The starting design is an antibody Fv, a pair of heavy- and light-chain variable domains, set against a MarR-family transcriptional regulator from Desulfobacteraceae. All structures and effects described here are computed, not measured. Residues are numbered sequentially along each chain, not by an antibody scheme.

Target sequence: MTRPPKFSTQNPISSPQHQLHIQFQLLQLLAENPCMSQRDLSRKMGVALGRVNYCLTGLKEKGFIKLENFKGSTHHIRYAYILTPSGFEEKLRLTVRFLKRRLKEYEEIKTQIRSLTREVAQTDPTLLKNL

Starting design: VH: QVQLQQSGAELMNPGASVKISCKSTGYTSPNLRMEWVKQRPGHGLEWMGEIMIRYGVTNHNEKFKGKAIFTADASSNTAYMELSSLTSEDSAVYYCARRRYGLLFWGNYWGQGTLVTVSA VL: DVLMTQTPLSLPVSLGDQASISCRSSQTLLSASGSNFLEWYLQKPGQSPKLLIYKASNRASGVPDRVSGSGSGTDFTLKISRVEAEDLGVYYCFQYLQWPFTFGGGTKLEIK

Co-folded model of the target and the binder:
């Protein structure tokens, strides 16, 4: 018999933007596979188990996920983190937010590449051949 | 185009069990949730629950827990609902449906319905 | 469970009339992010229900402009500005914010 997952309200120290990114990763992974354990999530994300636990607690309290049990193929009770309709909406909102951030970073990188290219061209244009 | 094809009508005796199927064809996603809806004459529509076809994870309306069992075959994109201990109150049209929440499409797709008639 | 109350139960009209159907929920359908988890369906005789409106006010693909949804929170309205024969049938509101999801009792739009 598997045991129910535990939840924690202790807040590991981290920035608000880091917490939001972890919440987004959790929603992405759980949307793909609701049967991942907290340990599976911790390993997959490279994030400490306590932080995963804290962020999952927050998602549950906000109504973005629901913990359900079901029988797996081994006939043992298993647990799943199911995204609620609000959870899917939040996942989409965060997807758009992070896409916008990635597009901004792309434009910044393009500008940096132009600047570096100009400096090389003004100093020794033969070095552009090797790029 | 997504299409949901349900198994045919069933005439059943009281106390028996019936299993109806719903096959999804066309574009599918790993997060496919198949929903089941009951329509009795004079009682409108009732949401019975859903199943994630890939993982077999179910979410029941408590009213139907014990009456309806949801299963699925991921390889054929087919969901099943089994109704047990049939009574006249189980006589209804049963629909499968899928809800699309995502980046690509907004809309619902419904099966054609399966009439289950439980003789008195 | 969230109770969904539709009025009227029957709405007789003449072709070309404006029609208005009300749906009230026992709990708010407005999510924390500001979306209303309310849909409208039309079921014609012998057919499966078809989605008309999602998130209270957005028309599904292929739904004509004369069909519109409005409202927020607990009070929602479906309007048809000029009823045509293809609009006849039973209309249902549906909430999908909280499990179990629930339908309204239906409103039959029919010719006088």
């Amino acid at each position: 018999m598997t045991r129910p997952p535990k939840f924690s309200t202790q807040n590991p120290i981290s920035s608000p933007q880091h917490q939001l990114h972890i919440q987004f990763q959790l929603l992405q992974l759980l949307a793909e596979n609701p049967c991942m354990s907290q340990r599976d999530l911790s390993r997959k994300m490279g994030v400490a188990l306590g932080r995963v636990n804290y962020c999952l607690t927050g998602l549950k309290e906000k109504g973005f996920i629901k913990l359900e049990n079901f029988k797996g193929s081994t006939h043992h009770i298993r647990y799943a983190y199911i995204l609620t309709p609000s959870g899917f909406e939040e996942k989409l909102r965060l997807t758009v937010r992070f896409l916008k951030r990635r597009l901004k970073e792309y434009e910044e990188i393009k500008t940096q590449i132009r600047s570096l290219t100009r400096e090389v061209a003004q100093t020794d244009p033969t070095l552009l051949k090797n790029l | 185009q997504v299409q949901l094809q349900q198994s045919g009508a069933e005439l059943m005796n009281p106390g028996a069990s019936v299993k109806i199927s719903c096959k999804s064809t066309g574009y599918t996603s790993p997060n496919l949730r198949m929903e089941w809806v009951k329509q009795r004459p004079g009682h409108g529509l009732e949401w019975m629950g859903e199943i994630m076809i890939r993982y077999g994870v179910t979410n029941h309306n408590e009213k139907f827990k014990g009456k309806a069992i949801f299963t699925a075959d991921a390889s054929s994109n087919t969901a099943y609902m089994e109704l047990s201990s049939l009574t006249s109150e189980d006589s209804a049209v049963y629909y499968c449906a899928r809800r699309r929440y995502g980046l690509l499409f907004w809309g619902n797709y419904w099966g054609q319905g399966t009439l289950v008639t439980v003789s008195a | 469970d969230v109770l969904m109350t539709q009025t009227p139960l029957s709405l007789p009209v003449s072709l070309g009339d404006q029609a208005s159907i009300s749906c009230r929920s026992s709990q708010t359908l407005l999510s924390a992010s500001g979306s209303n988890f309310l849909e409208w369906y039309l079921q014609k005789p012998g057919q499966s229900p078809k989605l008309l409106i999602y998130k209270a006010s957005n028309r599904a693909s292929g739904v004509p402009d004369r069909v519109s949804g409005s409202g927020s929170g607990t009070d929602f309205t479906l309007k048809i500005s000029r009823v045509e024969a293809e609009d006849l049938g039973v209309y249902y509101c549906f909430q999908y914010l909280q499990w179990p999801f629930t339908f309204g009792g239906g409103t039959k739009l029919e010719i006088k």

Heavy-chain Asn31, Arg33 and Tyr55 hydrogen-bond to the target backbone at Ala31, Leu83 and Glu32, respectively. Heavy-chain Met52 rests on target Pro34, Val57 on a hydrophobic strand surface, and Leu103 on target Leu92. Light-chain Phe37, Trp99 and Phe101 gather around target Pro85. Light-chain Ser31, Ser33 and Ser35 hydrogen-bond to target Glu89, which also forms a salt bridge with light-chain Lys55. This design is the first running best.

## Variant 1: positions 57 and 31

Heavy-chain Val57 in CDR-H2 lies against target Phe70, Ala80 and Ile82, and light-chain Ser31 in CDR-L1 bonds to target Glu89. Is the Val57Tyr/Ser31Thr variant predicted to bind more strongly?

No, it appears comparable and is set aside. Tyrosine keeps target Phe70 and Ile82 but trades Ala80 for Glu68. Threonine loses the hydrogen bond and only grazes target Ser86. Both changes may be harmless, or they may cancel.

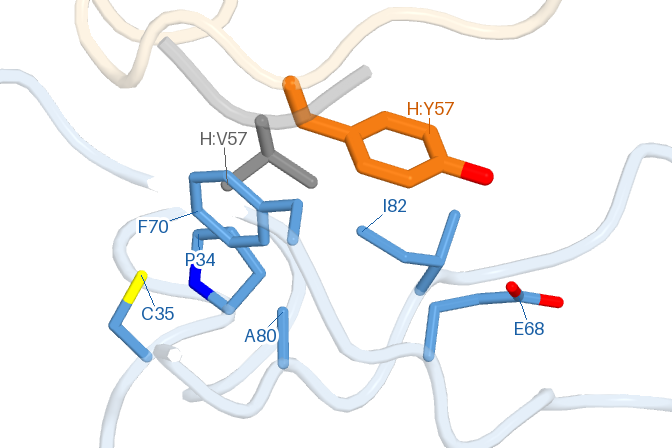
Heavy-chain Val57Tyr near target Glu68, Phe70, Ala80 and Ile82, with the old side chain gray, the new one orange and target residues blue. In every panel, a dashed line is a polar contact in that particular model; the text goes by what most predictions agree on, which may be fewer bonds.

## Variant 2: position 35

Light-chain Ser35 in CDR-L1 also bonds to target Glu89. Is Ser35Gly expected to outperform the running best?

No, they perform alike, so serine stays. Glycine has no hydroxyl and barely reaches the glutamate, whose other partners probably make this bond dispensable.

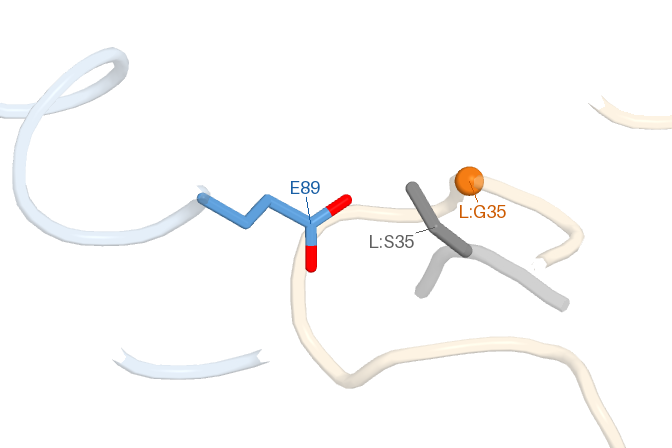
Light-chain Ser35Gly beside target Glu89.

## Variant 3: position 55

Heavy-chain Tyr55 in CDR-H2 bonds to the backbone of target Glu32 and covers the stretch from there to Cys35. I need a predicted binder at least as good as the running best. Does Tyr55Trp clear that bar?

Yes, it matches it, though a tie leaves tyrosine in place. Tryptophan keeps the backbone bond and lies on target Asn33, Pro34 and Cys35. Another aromatic hydrogen-bond donor seems to do much the same job.

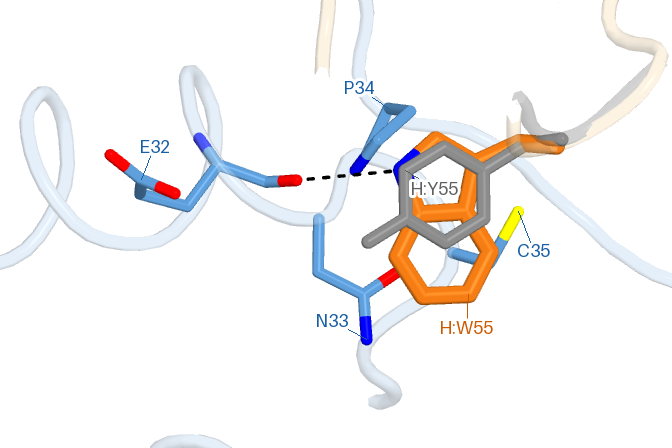
Heavy-chain Tyr55Trp against target Glu32, Asn33, Pro34 and Cys35.

## Variant 4: positions 55 and 97

Heavy-chain Tyr55 covers that same stretch, while light-chain Leu97 in CDR-L3 brushes target Pro85 and Ser86. Is the modelled interaction likely to be reinforced by Tyr55Phe/Leu97Pro?

No, it is likely undermined, and the pair is dropped. Phenylalanine keeps the packing without the hydrogen bond, and proline makes no lasting contact. Proline restricts the backbone and could disturb CDR-L3, so the missing bond need not be the cause.

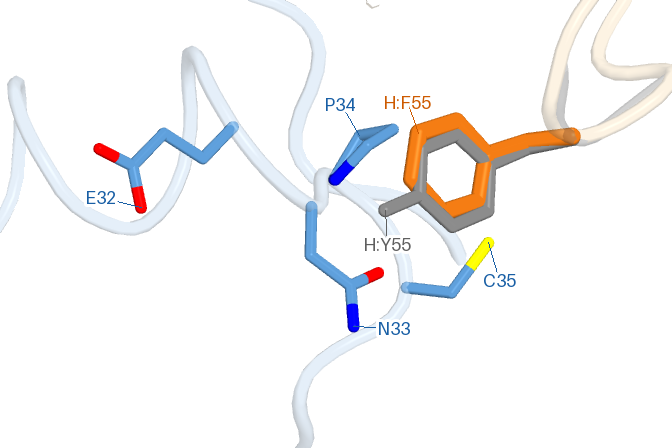
Heavy-chain Tyr55Phe against target Glu32, Asn33, Pro34 and Cys35.

## Variant 5: positions 32 and 59

Heavy-chain Leu32 in CDR-H1 has no stable target contact, and heavy-chain Asn59 in CDR-H2 just reaches target Lys66 and Glu68. What verdict would you give Leu32Thr/Asn59Ser?

Favourable; predicted binding goes up, and this becomes the running best. Threonine stays off the target, while serine lightly touches target Lys66, Glu68 and Ile82. Light-chain Ala32 gains contact with target Phe64, and heavy-chain Arg33 leaves target Phe88. Smaller side chains may let the antibody settle differently, but neither change can be credited alone.

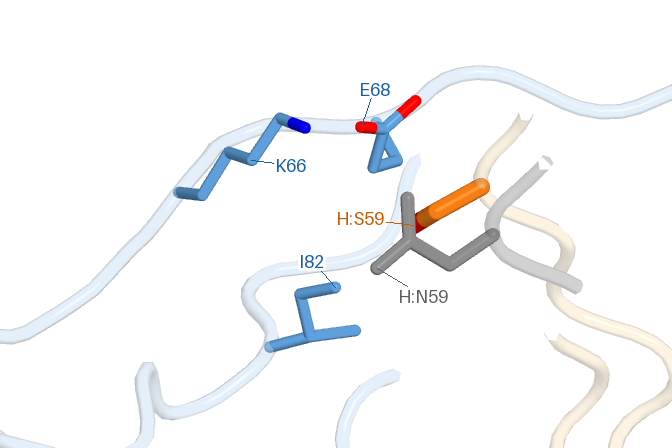
Heavy-chain Asn59Ser near target Lys66, Glu68 and Ile82.

## Variant 6: positions 59 and 101

Heavy-chain Ser59 skims target Lys66, Glu68 and Ile82, and light-chain Phe101 in CDR-L3 sits on target Pro85. Is Ser59Asn/Phe101Tyr predicted to bind more strongly?

No, it appears to bind more weakly and is discarded. Asparagine grazes only target Lys66, while tyrosine still meets Pro85. The result fits a preference for serine at 59, although the added tyrosine hydroxyl could also carry a cost.

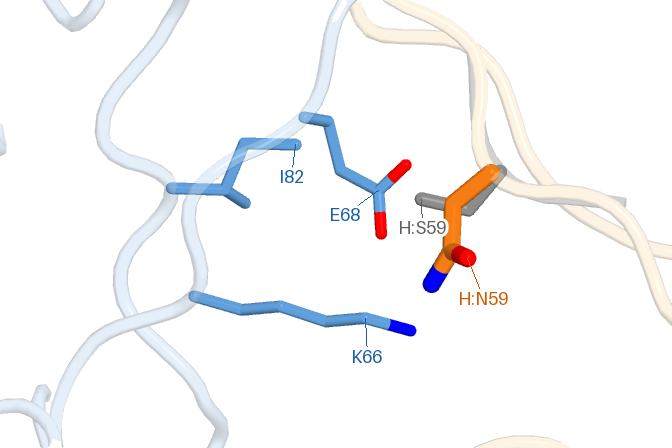
Heavy-chain Ser59Asn near target Lys66, Glu68 and Ile82.

## Variant 7: positions 57 and 59

Heavy-chain Val57 covers target Phe70, Ala80 and Ile82, next to the light contacts of heavy-chain Ser59. Is Val57Ser/Ser59Thr expected to outperform the running best?

No, it underperforms by a wide margin and is dropped. Serine retains only target Phe70, and threonine brushes Glu68 and Ile82. Light-chain Ala32, Ser33 and Trp99 also lose their packing on target Phe64, Glu89 and Pro85, respectively. A small polar residue probably leaves the hydrophobic patch poorly covered, though threonine may share the blame.

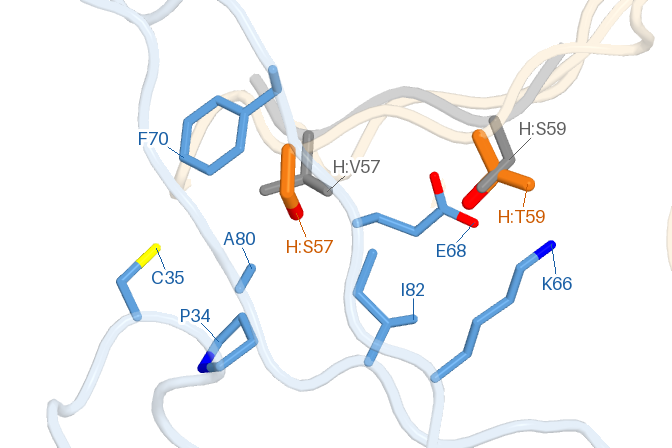
Heavy-chain Val57Ser/Ser59Thr near target Lys66, Glu68, Phe70, Ala80 and Ile82.

## Variant 8: positions 33 and 34

In CDR-L1, light-chain Ser33 bonds to and rests against target Glu89, while Gly34 has no stable contact. Does Ser33Asp/Gly34Lys at least equal the running best in predicted binding?

No, it falls short and is not kept. Aspartate loses the bond and sits near target Glu90, lysine finds no partner, and light-chain Ala32 leaves target Phe64. Repulsion between like charges is a plausible cause, though replacing glycine may also strain the loop.

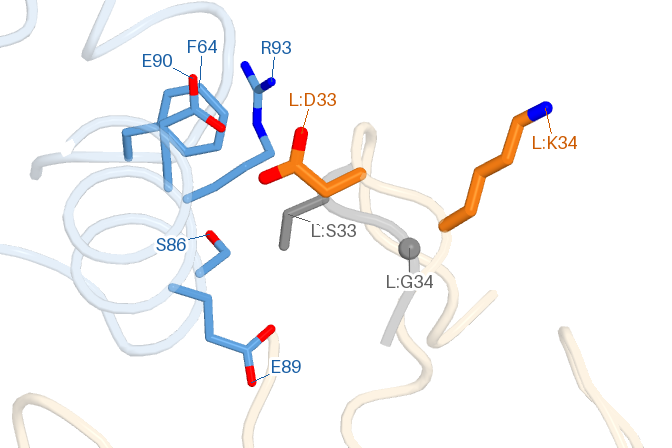
Light-chain Ser33Asp/Gly34Lys near target Phe64, Glu89 and Glu90.

## Variant 9: position 55

Heavy-chain Tyr55 bonds to the backbone of target Glu32 and lies over Asn33, Pro34 and Cys35. Is Tyr55Gln likely to reinforce the modelled interaction?

No, it is likely left as is, and tyrosine remains. Glutamine keeps only the contact with target Pro34, so neither the ring nor the bond seems essential. This makes the light-chain proline the stronger suspect in variant 4.

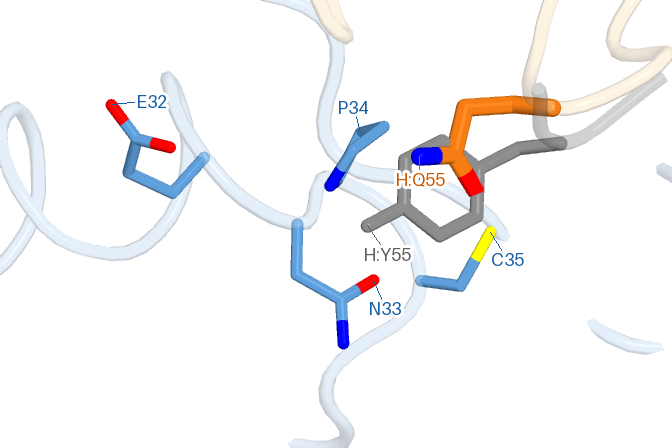
Heavy-chain Tyr55Gln against target Glu32, Asn33, Pro34 and Cys35.

## Variant 10: positions 31 and 33

In CDR-H1, heavy-chain Asn31 now leans on target Phe88, and heavy-chain Arg33 bonds to the backbone of target Leu83. What is the verdict on Asn31Phe/Arg33Asn?

Unfavourable; predicted binding goes down, and both original residues stay. Phenylalanine meets target Ala31 and Phe88, but the new asparagine has no stable contact, and light-chain Ser33 stops packing against target Glu89. Asparagine is probably too short to replace arginine's backbone bond, though the bulkier phenylalanine could contribute too.

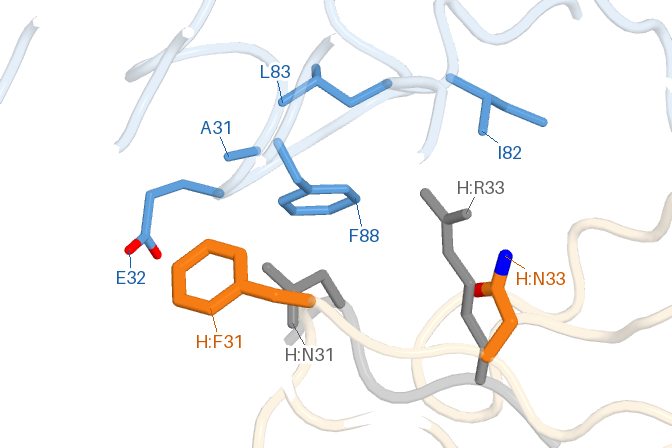
Heavy-chain Asn31Phe/Arg33Asn near target Ala31, Leu83 and Phe88.

## Variant 11: positions 57 and 96

Heavy-chain Val57 sits on target Phe70, Ala80 and Ile82, and light-chain Tyr96 in CDR-L3 touches target Pro85. Is Val57Ile/Tyr96Ile predicted to bind more strongly?

Yes, it appears to, and it becomes the running best. Heavy-chain Ile57 spans target Pro34 and Ile82, while light-chain Ile96 keeps Pro85. Light-chain Ala32 gains target Lys62, although light-chain Ser33 and Trp99 lose their packing on target Glu89 and Pro85. Branched hydrophobic side chains may fit these nonpolar surfaces well, but their separate effects are unknown.

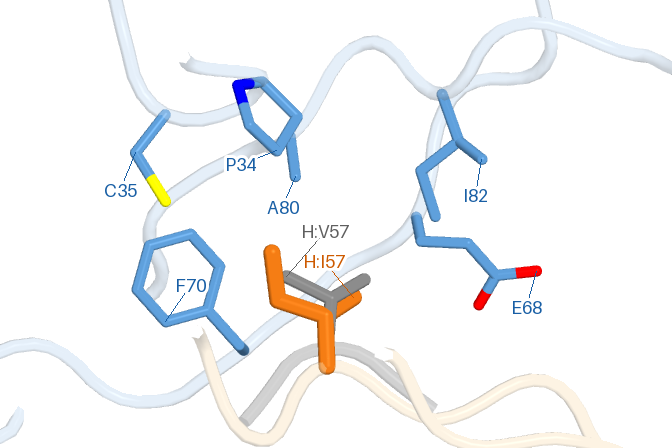
Heavy-chain Val57Ile near target Pro34, Phe70, Ala80 and Ile82.

## Variant 12: position 30

Heavy-chain Pro30 in CDR-H1 only grazes target Glu32. Is Pro30Trp expected to outperform the running best?

No, they perform alike, so proline stays. Tryptophan settles against target Glu32, but heavy-chain Asn31 loses target Phe88. The gain and loss may offset each other.

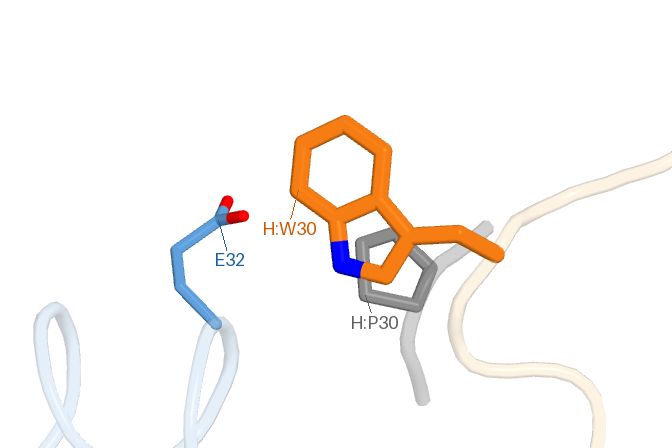
Heavy-chain Pro30Trp beside target Glu32.

## Variant 13: position 99

Light-chain Trp99 in CDR-L3 lies against target Lys66 and Thr84. Does Trp99Tyr match the running best in predicted binding?

Yes, and it surpasses it, becoming the running best. Tyrosine keeps the same partners, and heavy-chain Ser59 gains a hydrogen bond to target Lys66. The smaller ring may give the lysine room to reach the serine, improving a contact on the other antibody chain.

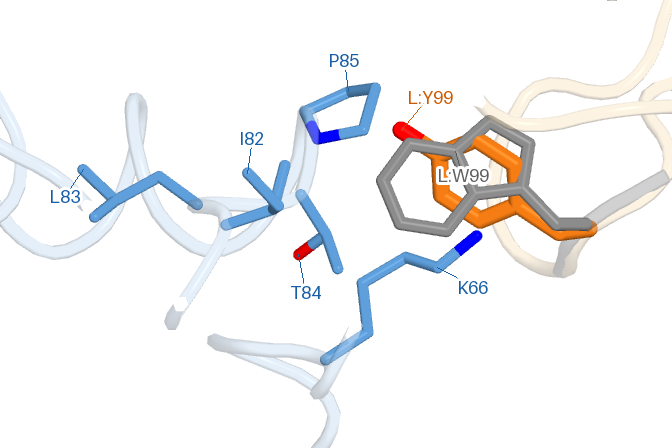
Light-chain Trp99Tyr near target Lys66, Thr84 and Pro85.

## Variant 14: position 107

Heavy-chain Gly107 in CDR-H3 has no lasting target contact. Is Gly107Val likely to reinforce the modelled interaction?

No, it is likely left as is, and glycine is retained. Valine also stays clear of the target, which probably explains the tie. Heavy-chain Arg33 loses contact with target Phe88 at no apparent cost.

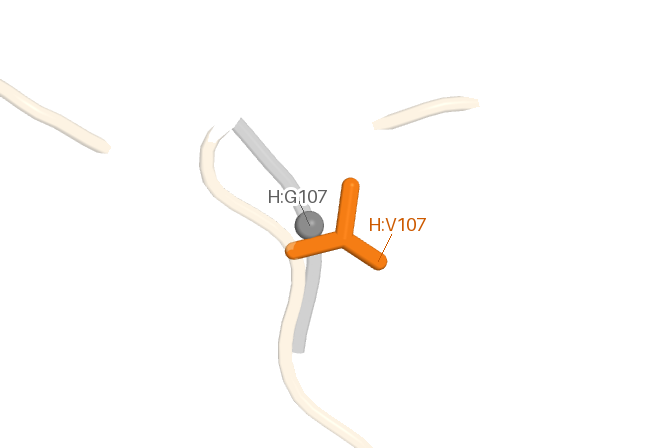
Heavy-chain Gly107Val, with no target residue close enough to draw.

## Variant 15: position 54

Heavy-chain Arg54 in CDR-H2 makes no stable contact with the target. What verdict would you give Arg54Asn?

Neutral; predicted binding is flat, and arginine stays. Asparagine finds no partner either, suggesting that this charge matters little. Heavy-chain Met52 gains target Ile82, while heavy-chain Arg33 loses target Phe88.

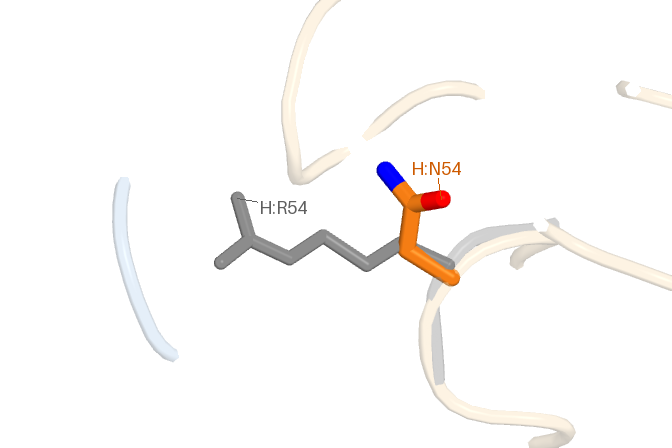
Heavy-chain Arg54Asn, with no target residue close enough to draw.

## The resulting design

The best design overall is variant 13, which carries heavy-chain Leu32Thr/Val57Ile/Asn59Ser and light-chain Tyr96Ile/Trp99Tyr. Its predicted binding is far better than that of the start, and its interface is modelled with confidence.

Final design: VH: QVQLQQSGAELMNPGASVKISCKSTGYTSPNTRMEWVKQRPGHGLEWMGEIMIRYGITSHNEKFKGKAIFTADASSNTAYMELSSLTSEDSAVYYCARRRYGLLFWGNYWGQGTLVTVSA VL: DVLMTQTPLSLPVSLGDQASISCRSSQTLLSASGSNFLEWYLQKPGQSPKLLIYKASNRASGVPDRVSGSGSGTDFTLKISRVEAEDLGVYYCFQILQYPFTFGGGTKLEIK

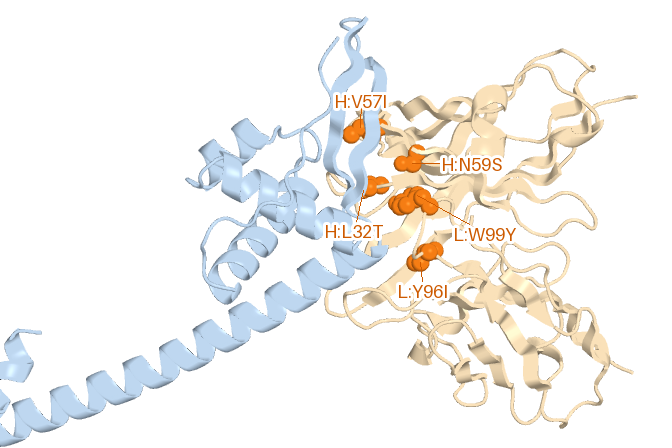
The final complex, with the target pale blue, the binder pale orange and side chains that differ from the start as orange spheres.

## What the target wants

The predictions favour hydrophobic cover for target Pro34, Phe70, Ala80 and Ile82, all reached by heavy-chain Ile57 in the final model. Beside it, a small serine at heavy-chain 59 bonds to target Lys66 and Glu68, and tyrosine does better than tryptophan at light-chain 99. Target Pro85 is enclosed by nonpolar surfaces from light-chain Phe37, Ile96 and Phe101 and heavy-chain Tyr101.

The favoured polar contacts are a long donor, heavy-chain Arg33, reaching the backbone of target Leu83, and neutral or positive partners for target Glu89, such as light-chain Ser33 and Lys55. Heavy-chain 30, 54, 55 and 107 and light-chain 35 tolerate the single changes tried.

The predictions argue against a small polar residue at heavy-chain 57, a short one at heavy-chain 33, an acid at light-chain 33 and proline at light-chain 97. Each of these warnings rests on a paired change, so it is less certain than the preference for tyrosine at light-chain 99.